Minibinder substitutions against a HicB-like antitoxin

The target is the HicB-like antitoxin of toxin-antitoxin system domain-containing protein from Selenomonadaceae.

Target sequence: MKHYYPAVFETAEEGGYTVTIPDIEGCFTEGRTLEQAMWMAQDAIGCMLEGTDEKDYPRARGVKSVDTSEFADCFVTLVEFDRQIYEQRCRDILIAREQLAALA

Starting binder: MSRLIREILILLNAILRAKVRGRIANGGEEVPYGDTEAERETVAEARRLLEEAGLPTELDLSAASEEEIRALIDRARRR

In silico complex, binder last:
Amino acid sequence: MKHYYPAVFETAEEGGYTVTIPDIEGCFTEGRTLEQAMWMAQDAIGCMLEGTDEKDYPRARGVKSVDTSEFADCFVTLVEFDRQIYEQRCRDILIAREQLAALA
Amino acid sequence: MSRLIREILILLNAILRAKVRGRIANGGEEVPYGDTEAERETVAEARRLLEEAGLPTELDLSAASEEEIRALIDRARRR
Repeated sequence: MKHYYPAVFETAEEGGYTVTIPDIEGCFTEGRTLEQAMWMAQDAIGCMLEGTDEKDYPRARGVKSVDTSEFADCFVTLVEFDRQIYEQRCRDILIAREQLAALA
Repeated sequence: MSRLIREILILLNAILRAKVRGRIANGGEEVPYGDTEAERETVAEARRLLEEAGLPTELDLSAASEEEIRALIDRARRR
């Protein structure tokens, strides 16, 4: 099942973005590009929700309900999360790392 | 939230994400962290920032359990 969480993307001083997901406590990440930051946000959601039944996932507020007062240069957008996609990504990353290590 | 605390949370989240991802891919068995130079650099930077923030540095982040890392994240975000 697909879930949608609002996330605050703040421009980082070094370039890229830091990402905060207010409805998931402790969920922080970053990326060098918008594309990477979005990918990292999905990964962070999966990590923080690991071990939680989907019925018990935190409720997502609407994008307009996110308080951005603590962020300077930011925007808010939705991050799509799908547990099955996340778990497959975990397996795919491990396989890729093993293949690279075998080439060393 | 201060810039220092945010940086700590990003690094701790990165460590936790790698451990969770590895466990899921490794059939549910917890995996070590720190096998690459980049991972060792992340651990060293996280420890340095924790010390700067006055947060606990006793936990060996390379060997720490997911539960221990989650607890440290909770402690850091409450600062």

All structures here are predicted, and effects on binding are computed from them rather than measured.

The first variant examines Val20 to Phe, in the binder's first helix, where valine rests against target Cys47 and Glu50. Predicted binding is diminished relative to the starting design, which serves as the reference. The ring keeps Glu50 but loses Cys47, and binder Arg23 loses its salt bridge to Glu50, suggesting that phenylalanine is too bulky here.

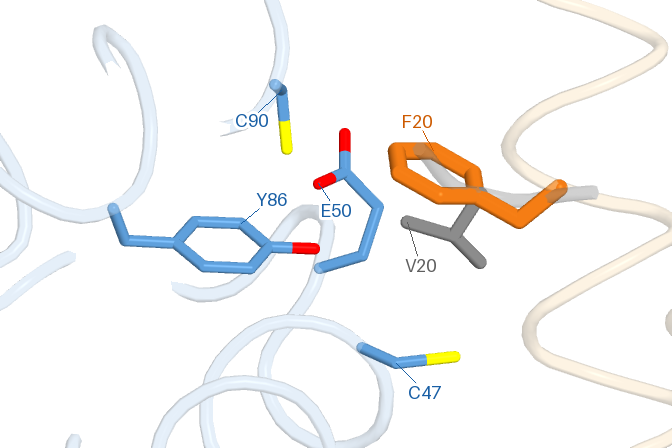
Val20 to Phe, with the old side chain gray, the new one orange, and target Cys47, Glu50, Tyr86 and Cys90 blue. These views use one predicted model apiece and draw its polar contacts as dashes; some don't hold up in repeat predictions, and the text doesn't count them.

Asn13 to Thr replaces a first-helix residue that hydrogen-bonds to the backbone of target Gly26 and lies against Phe28. The result is modelled as a far looser binder than the reference. Threonine only grazes these residues, probably because its shorter, branched side chain cannot reach as far as the amide.

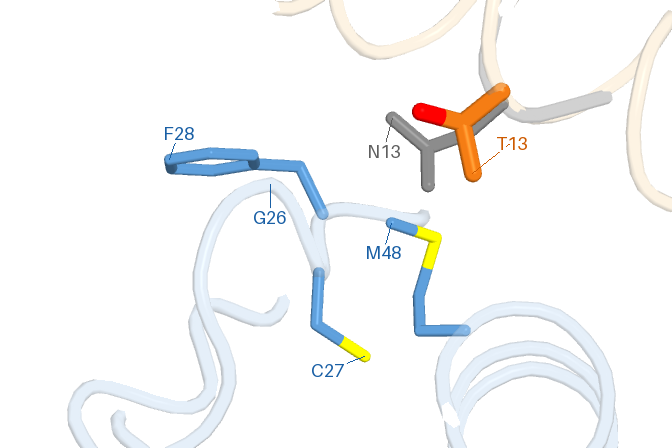
Asn13 to Thr, with target Gly26, Cys27, Phe28 and Met48.

Met1 to Phe alters the binder's N-terminal loop, where methionine touches target Phe28. It leaves a weaker predicted binder. The new ring also touches Phe28, so the contacts do not explain the loss.

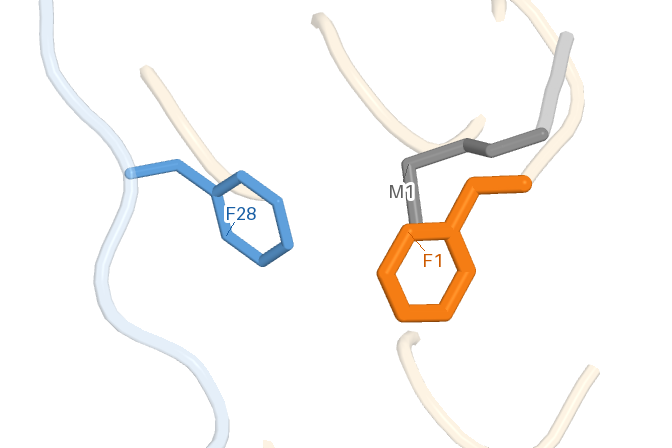
Met1 to Phe, beside target Phe28.

Ala25 to Glu changes a small residue that meets target Leu94 near the end of the binder's first helix. We would expect weaker binding than the reference's. Glutamate keeps Leu94 and forms a salt bridge with target Arg97, but binder Arg21, Arg23 and Ile24 lose contacts, which may outweigh the new charge pair.

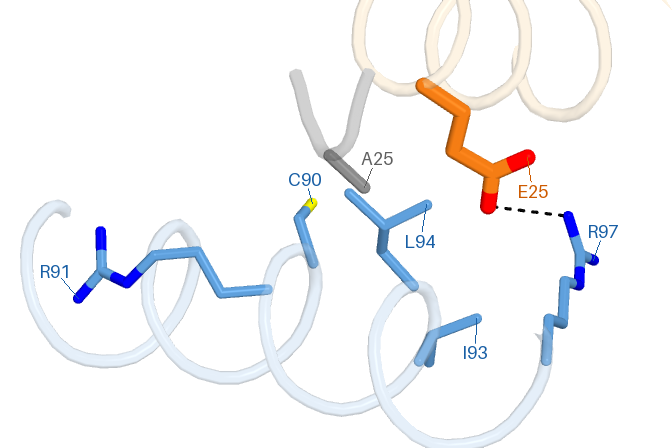
Ala25 to Glu, with target Cys90, Leu94 and Arg97.

Leu16 to Val and Arg17 to Pro come together in the middle of the first helix. Leu16 touches target Cys47, while Arg17 hydrogen-bonds to target Thr29, pairs with Asp43 and lies along Ala44 and Cys47. The computed association is far weaker than in the reference. No reliable bound arrangement emerges; proline plausibly disrupts the helix, though neither substitution is tested alone.

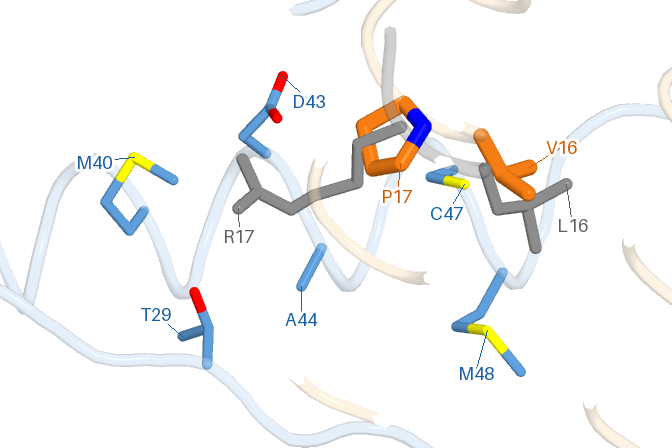
Leu16 to Val and Arg17 to Pro, with target Thr29, Asp43, Ala44 and Cys47.

Next, Arg17 to Lys is examined at the same site against target Thr29, Asp43, Ala44 and Cys47. Predicted binding is essentially unaffected, and the reference keeps arginine. Lysine preserves the hydrogen bond and packing without the Asp43 salt bridge, suggesting that this bridge is dispensable.

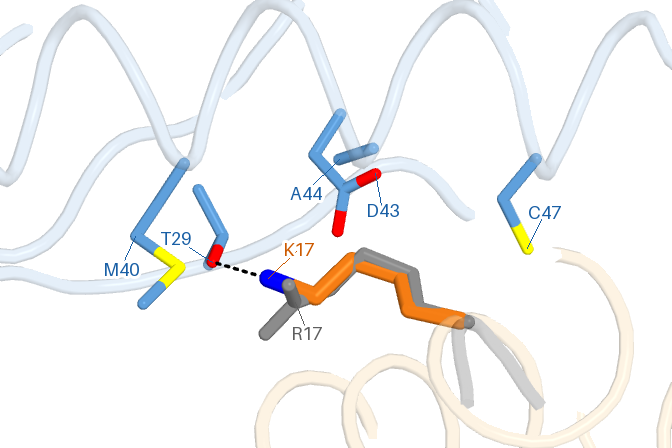
Arg17 to Lys, with target Thr29, Asp43, Ala44 and Cys47.

Leu9 to Phe, at a first-helix position touching target Phe28, is evaluated together with Arg17 to Lys, at the site by target Thr29 and Asp43. The variant is predicted to bind far more loosely. Phe9 still meets Phe28, and lysine behaves as before. Since lysine alone is neutral, Phe9 is the likely cause, alone or in combination, although the contacts do not show why.

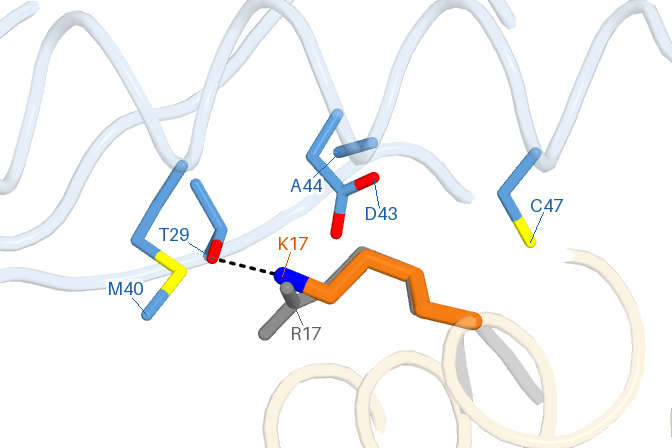
The Arg17 to Lys substitution of this pair, with target Thr29, Met40 and Asp43.

Ile10 to Tyr is paired with Glu39 to Tyr. Ile10, in the first helix, sits on target strand residues Thr18, Phe28, Thr29 and Glu30; Glu39, in the binder's second helix, has no lasting target contact. The pair leaves a much weaker binder in the model. Tyr10 loses Thr18 and Phe28, binder Asn13 also loses Phe28, and Tyr39 finds no stable partner. A poor fit of the ring on the strands is plausible, but the substitutions are not separated.

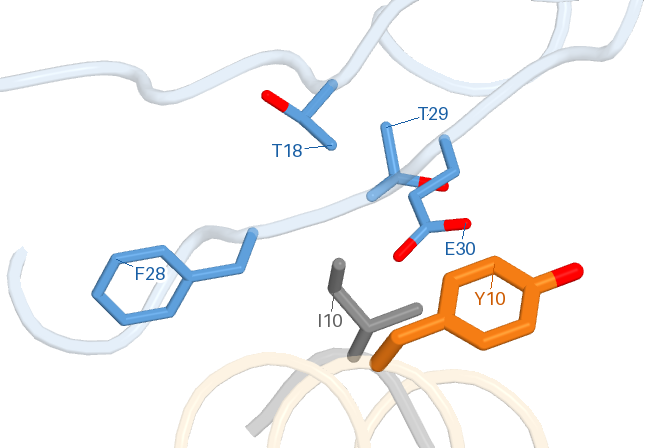
Ile10 to Tyr, with target Thr18, Phe28, Thr29 and Glu30.

Asn26 to Thr changes a residue at the end of the first helix that only brushes target Leu94. We would expect stronger binding than the reference's, and Thr26 is carried forward. Threonine is just as marginal a contact, so the interface offers no explanation; an effect on the binder's own helix end is possible.

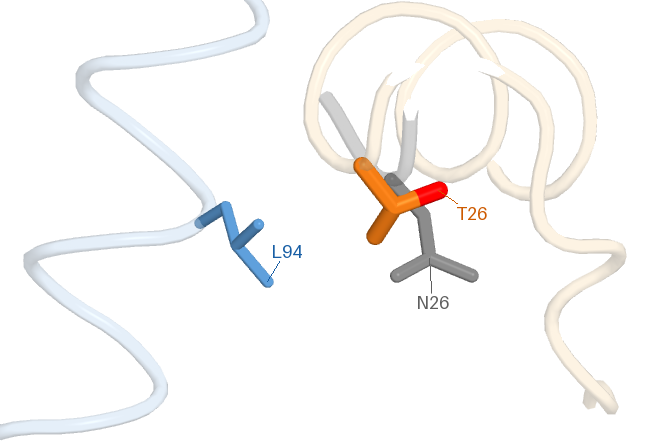
Asn26 to Thr, near target Leu94.

Ile10 to Phe and Ile24 to Met alter separate parts of the first helix. Ile10 covers target Thr18 and Phe28 through Glu30, while Ile24 meets target Glu50, Tyr86, Glu87 and Cys90. The modelled association is weaker than in the reference. Phe10 retains only Glu30, and Met24 loses Tyr86. Either change could be responsible, though a ring at position 10 again accompanies poorer coverage of the strands.

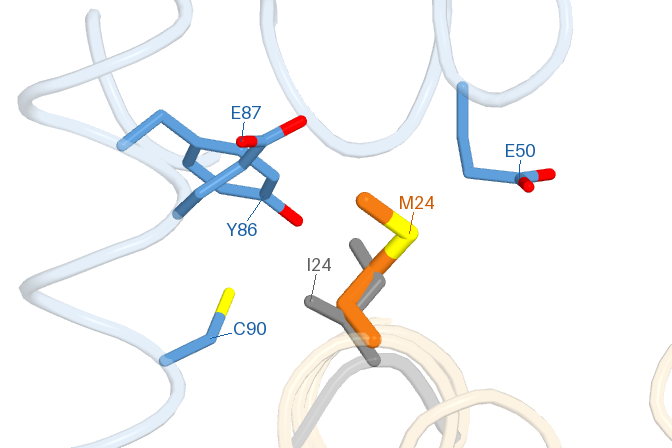
Ile24 to Met, with target Glu50, Tyr86, Glu87 and Cys90.

Here Ile10 to Tyr and Ala25 to Glu are examined together, replacing the residues that touch the target's strands around Phe28 and its helix at Leu94. Predicted binding is greatly diminished. The binder cannot be placed with confidence, so there are no contacts to interpret, but both substitutions also appear in earlier unfavorable variants.

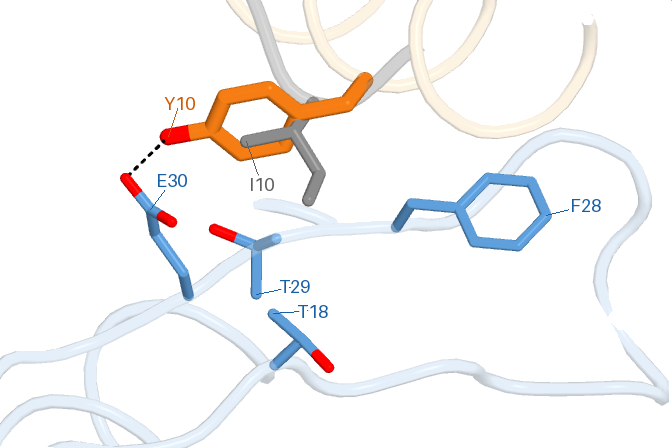
The Ile10 to Tyr substitution of this pair, with target Thr18, Phe28, Thr29 and Glu30.

Ala25 to Arg puts a long, positive side chain where alanine meets target Leu94. The result is computed to be a far looser binder than the reference. Arginine keeps Leu94, but binder Arg21 loses target Cys90, and binder Ile24 loses target Tyr86 and Glu87. Since both charges fare poorly here, size is the likelier problem.

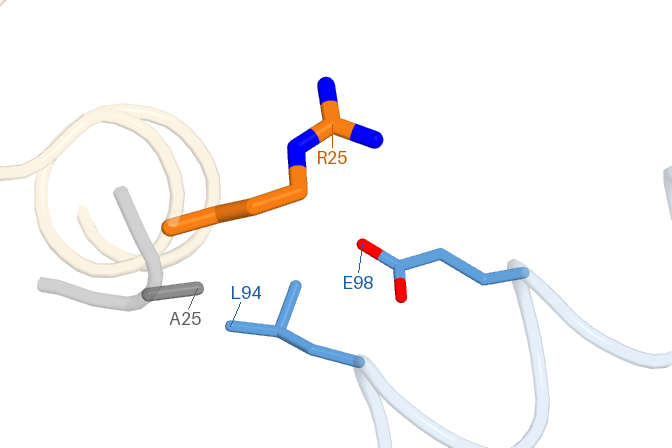
Ala25 to Arg, with target Leu94 and Glu98 and the old binder superimposed on the new pose.

Arg70 to Ser shortens a third-helix residue that hydrogen-bonds to the backbone of target Cys47. It leaves an about equally good predicted binder and is not kept. Serine makes no persistent contact. Binder Met1 and Arg6 lose contacts, while binder Pro32 gains a backbone hydrogen bond to target Arg97, so the original bond may be minor or compensated elsewhere.

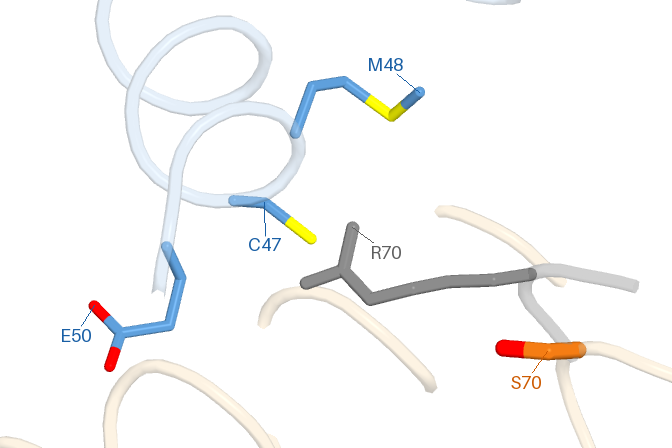
Arg70 to Ser, with target Cys47, Met48 and Glu50.

Ile10 to Met places a flexible hydrophobic chain where isoleucine covers target Thr18, Phe28, Thr29 and Glu30. We would expect stronger binding, and this variant becomes the reference. Methionine gives up Thr18 but keeps the rest, including Phe28, which the aromatic replacements lose. Binder Arg6 trades target Glu10 and Phe71 for Phe28, and binder Arg21 and Ala25 gain packing against target Asp43 and Cys90, respectively. Flexibility may let the helix settle differently.

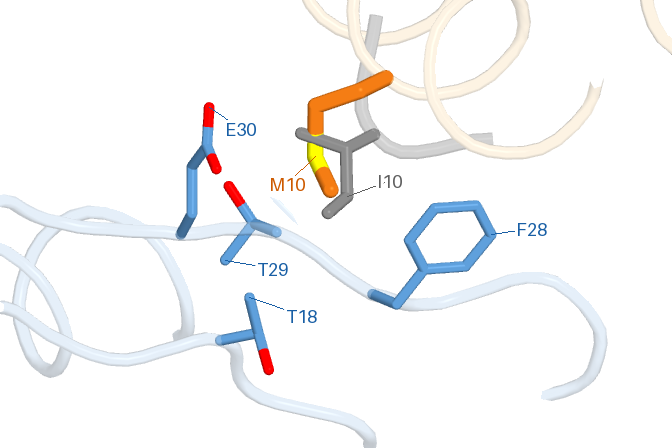
Ile10 to Met, with target Thr18, Phe28, Thr29 and Glu30.

Met10 to Ile, a reversion, comes with Arg17 to Gln. Met10 lies on target Phe28 through Glu30, and Arg17 bonds to target Thr29 and Asp43. The predicted association is stronger than in the reference, and both substitutions are carried forward. Ile10 regains target Thr18. Gln17 preserves arginine's packing and hydrogen-bonds to target Thr29, Asp43 and the Met40 backbone. Only Gln17 distinguishes this variant from the earlier Thr26 reference, so it earns the credit over that design, probably because its amide can both donate and accept hydrogen bonds in this polar site.

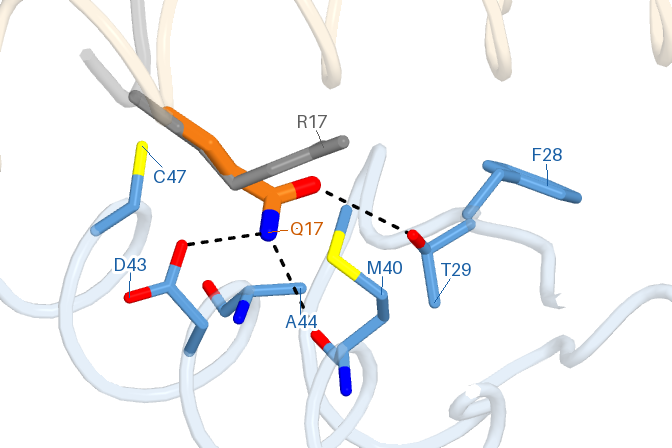
Arg17 to Gln, with target Thr29, Met40, Asp43, Ala44 and Cys47.

Arg6 to Lys is examined early in the first helix, where arginine forms a salt bridge with target Glu10 and leans on Phe28 and Phe71. Computed binding is about unchanged, and arginine stays. Lysine keeps the bridge and Phe28 but loses Phe71, suggesting that either positive side chain can serve.

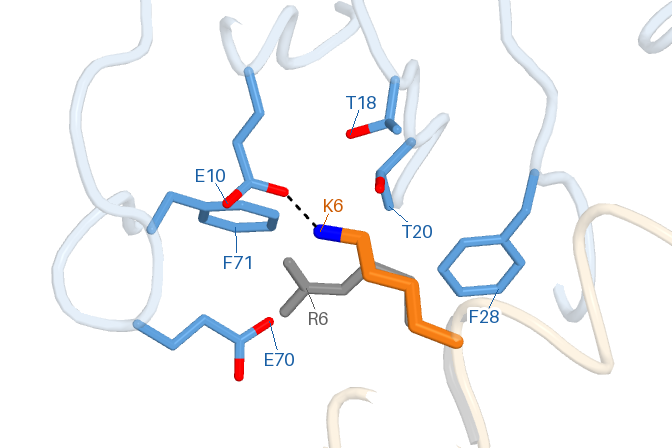
Arg6 to Lys, with target Glu10, Phe28 and Phe71.

The best design overall carries Arg17 to Gln and Asn26 to Thr. It is predicted to bind far better than the starting design, with a confidently modelled interface.

Final binder: MSRLIREILILLNAILQAKVRGRIATGGEEVPYGDTEAERETVAEARRLLEEAGLPTELDLSAASEEEIRALIDRARRR

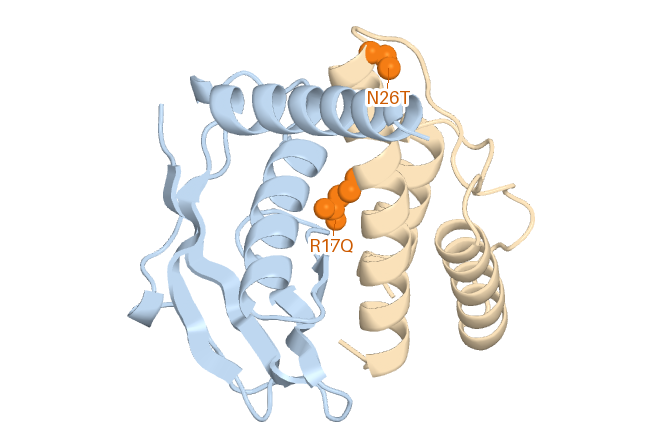
The final complex, with the target pale blue, the binder pale orange, and the substituted Gln17 and Thr26 side chains as orange spheres.

The predictions favor a binder whose first helix carries the interface. Around target Phe28, they favor non-aromatic hydrophobic side chains on the binder: Met1, Leu9, and isoleucine or methionine at position 10, although methionine is untested alongside Gln17. Binder position 6 accepts arginine or lysine opposite target Glu10. In the middle of the helix, amides are preferred, with Asn13 reaching the backbone of target Gly26 and Gln17 linking target Thr29, Met40 and Asp43. Farther along, compact Val20 and Ala25 suit target Cys47 and Leu94, apparently leaving binder Arg21 and Arg23 free to pair with target Asp43 and Glu50, and binder Ile24 to rest near target Tyr86. Binder Thr26 is favored for unclear reasons, while Arg70 in the third helix is replaceable. The predictions argue against aromatic rings at binder positions 1 and 20, and probably 9 and 10, as well as threonine at 13, long charged side chains at 25 and, most likely, proline within the binding helix.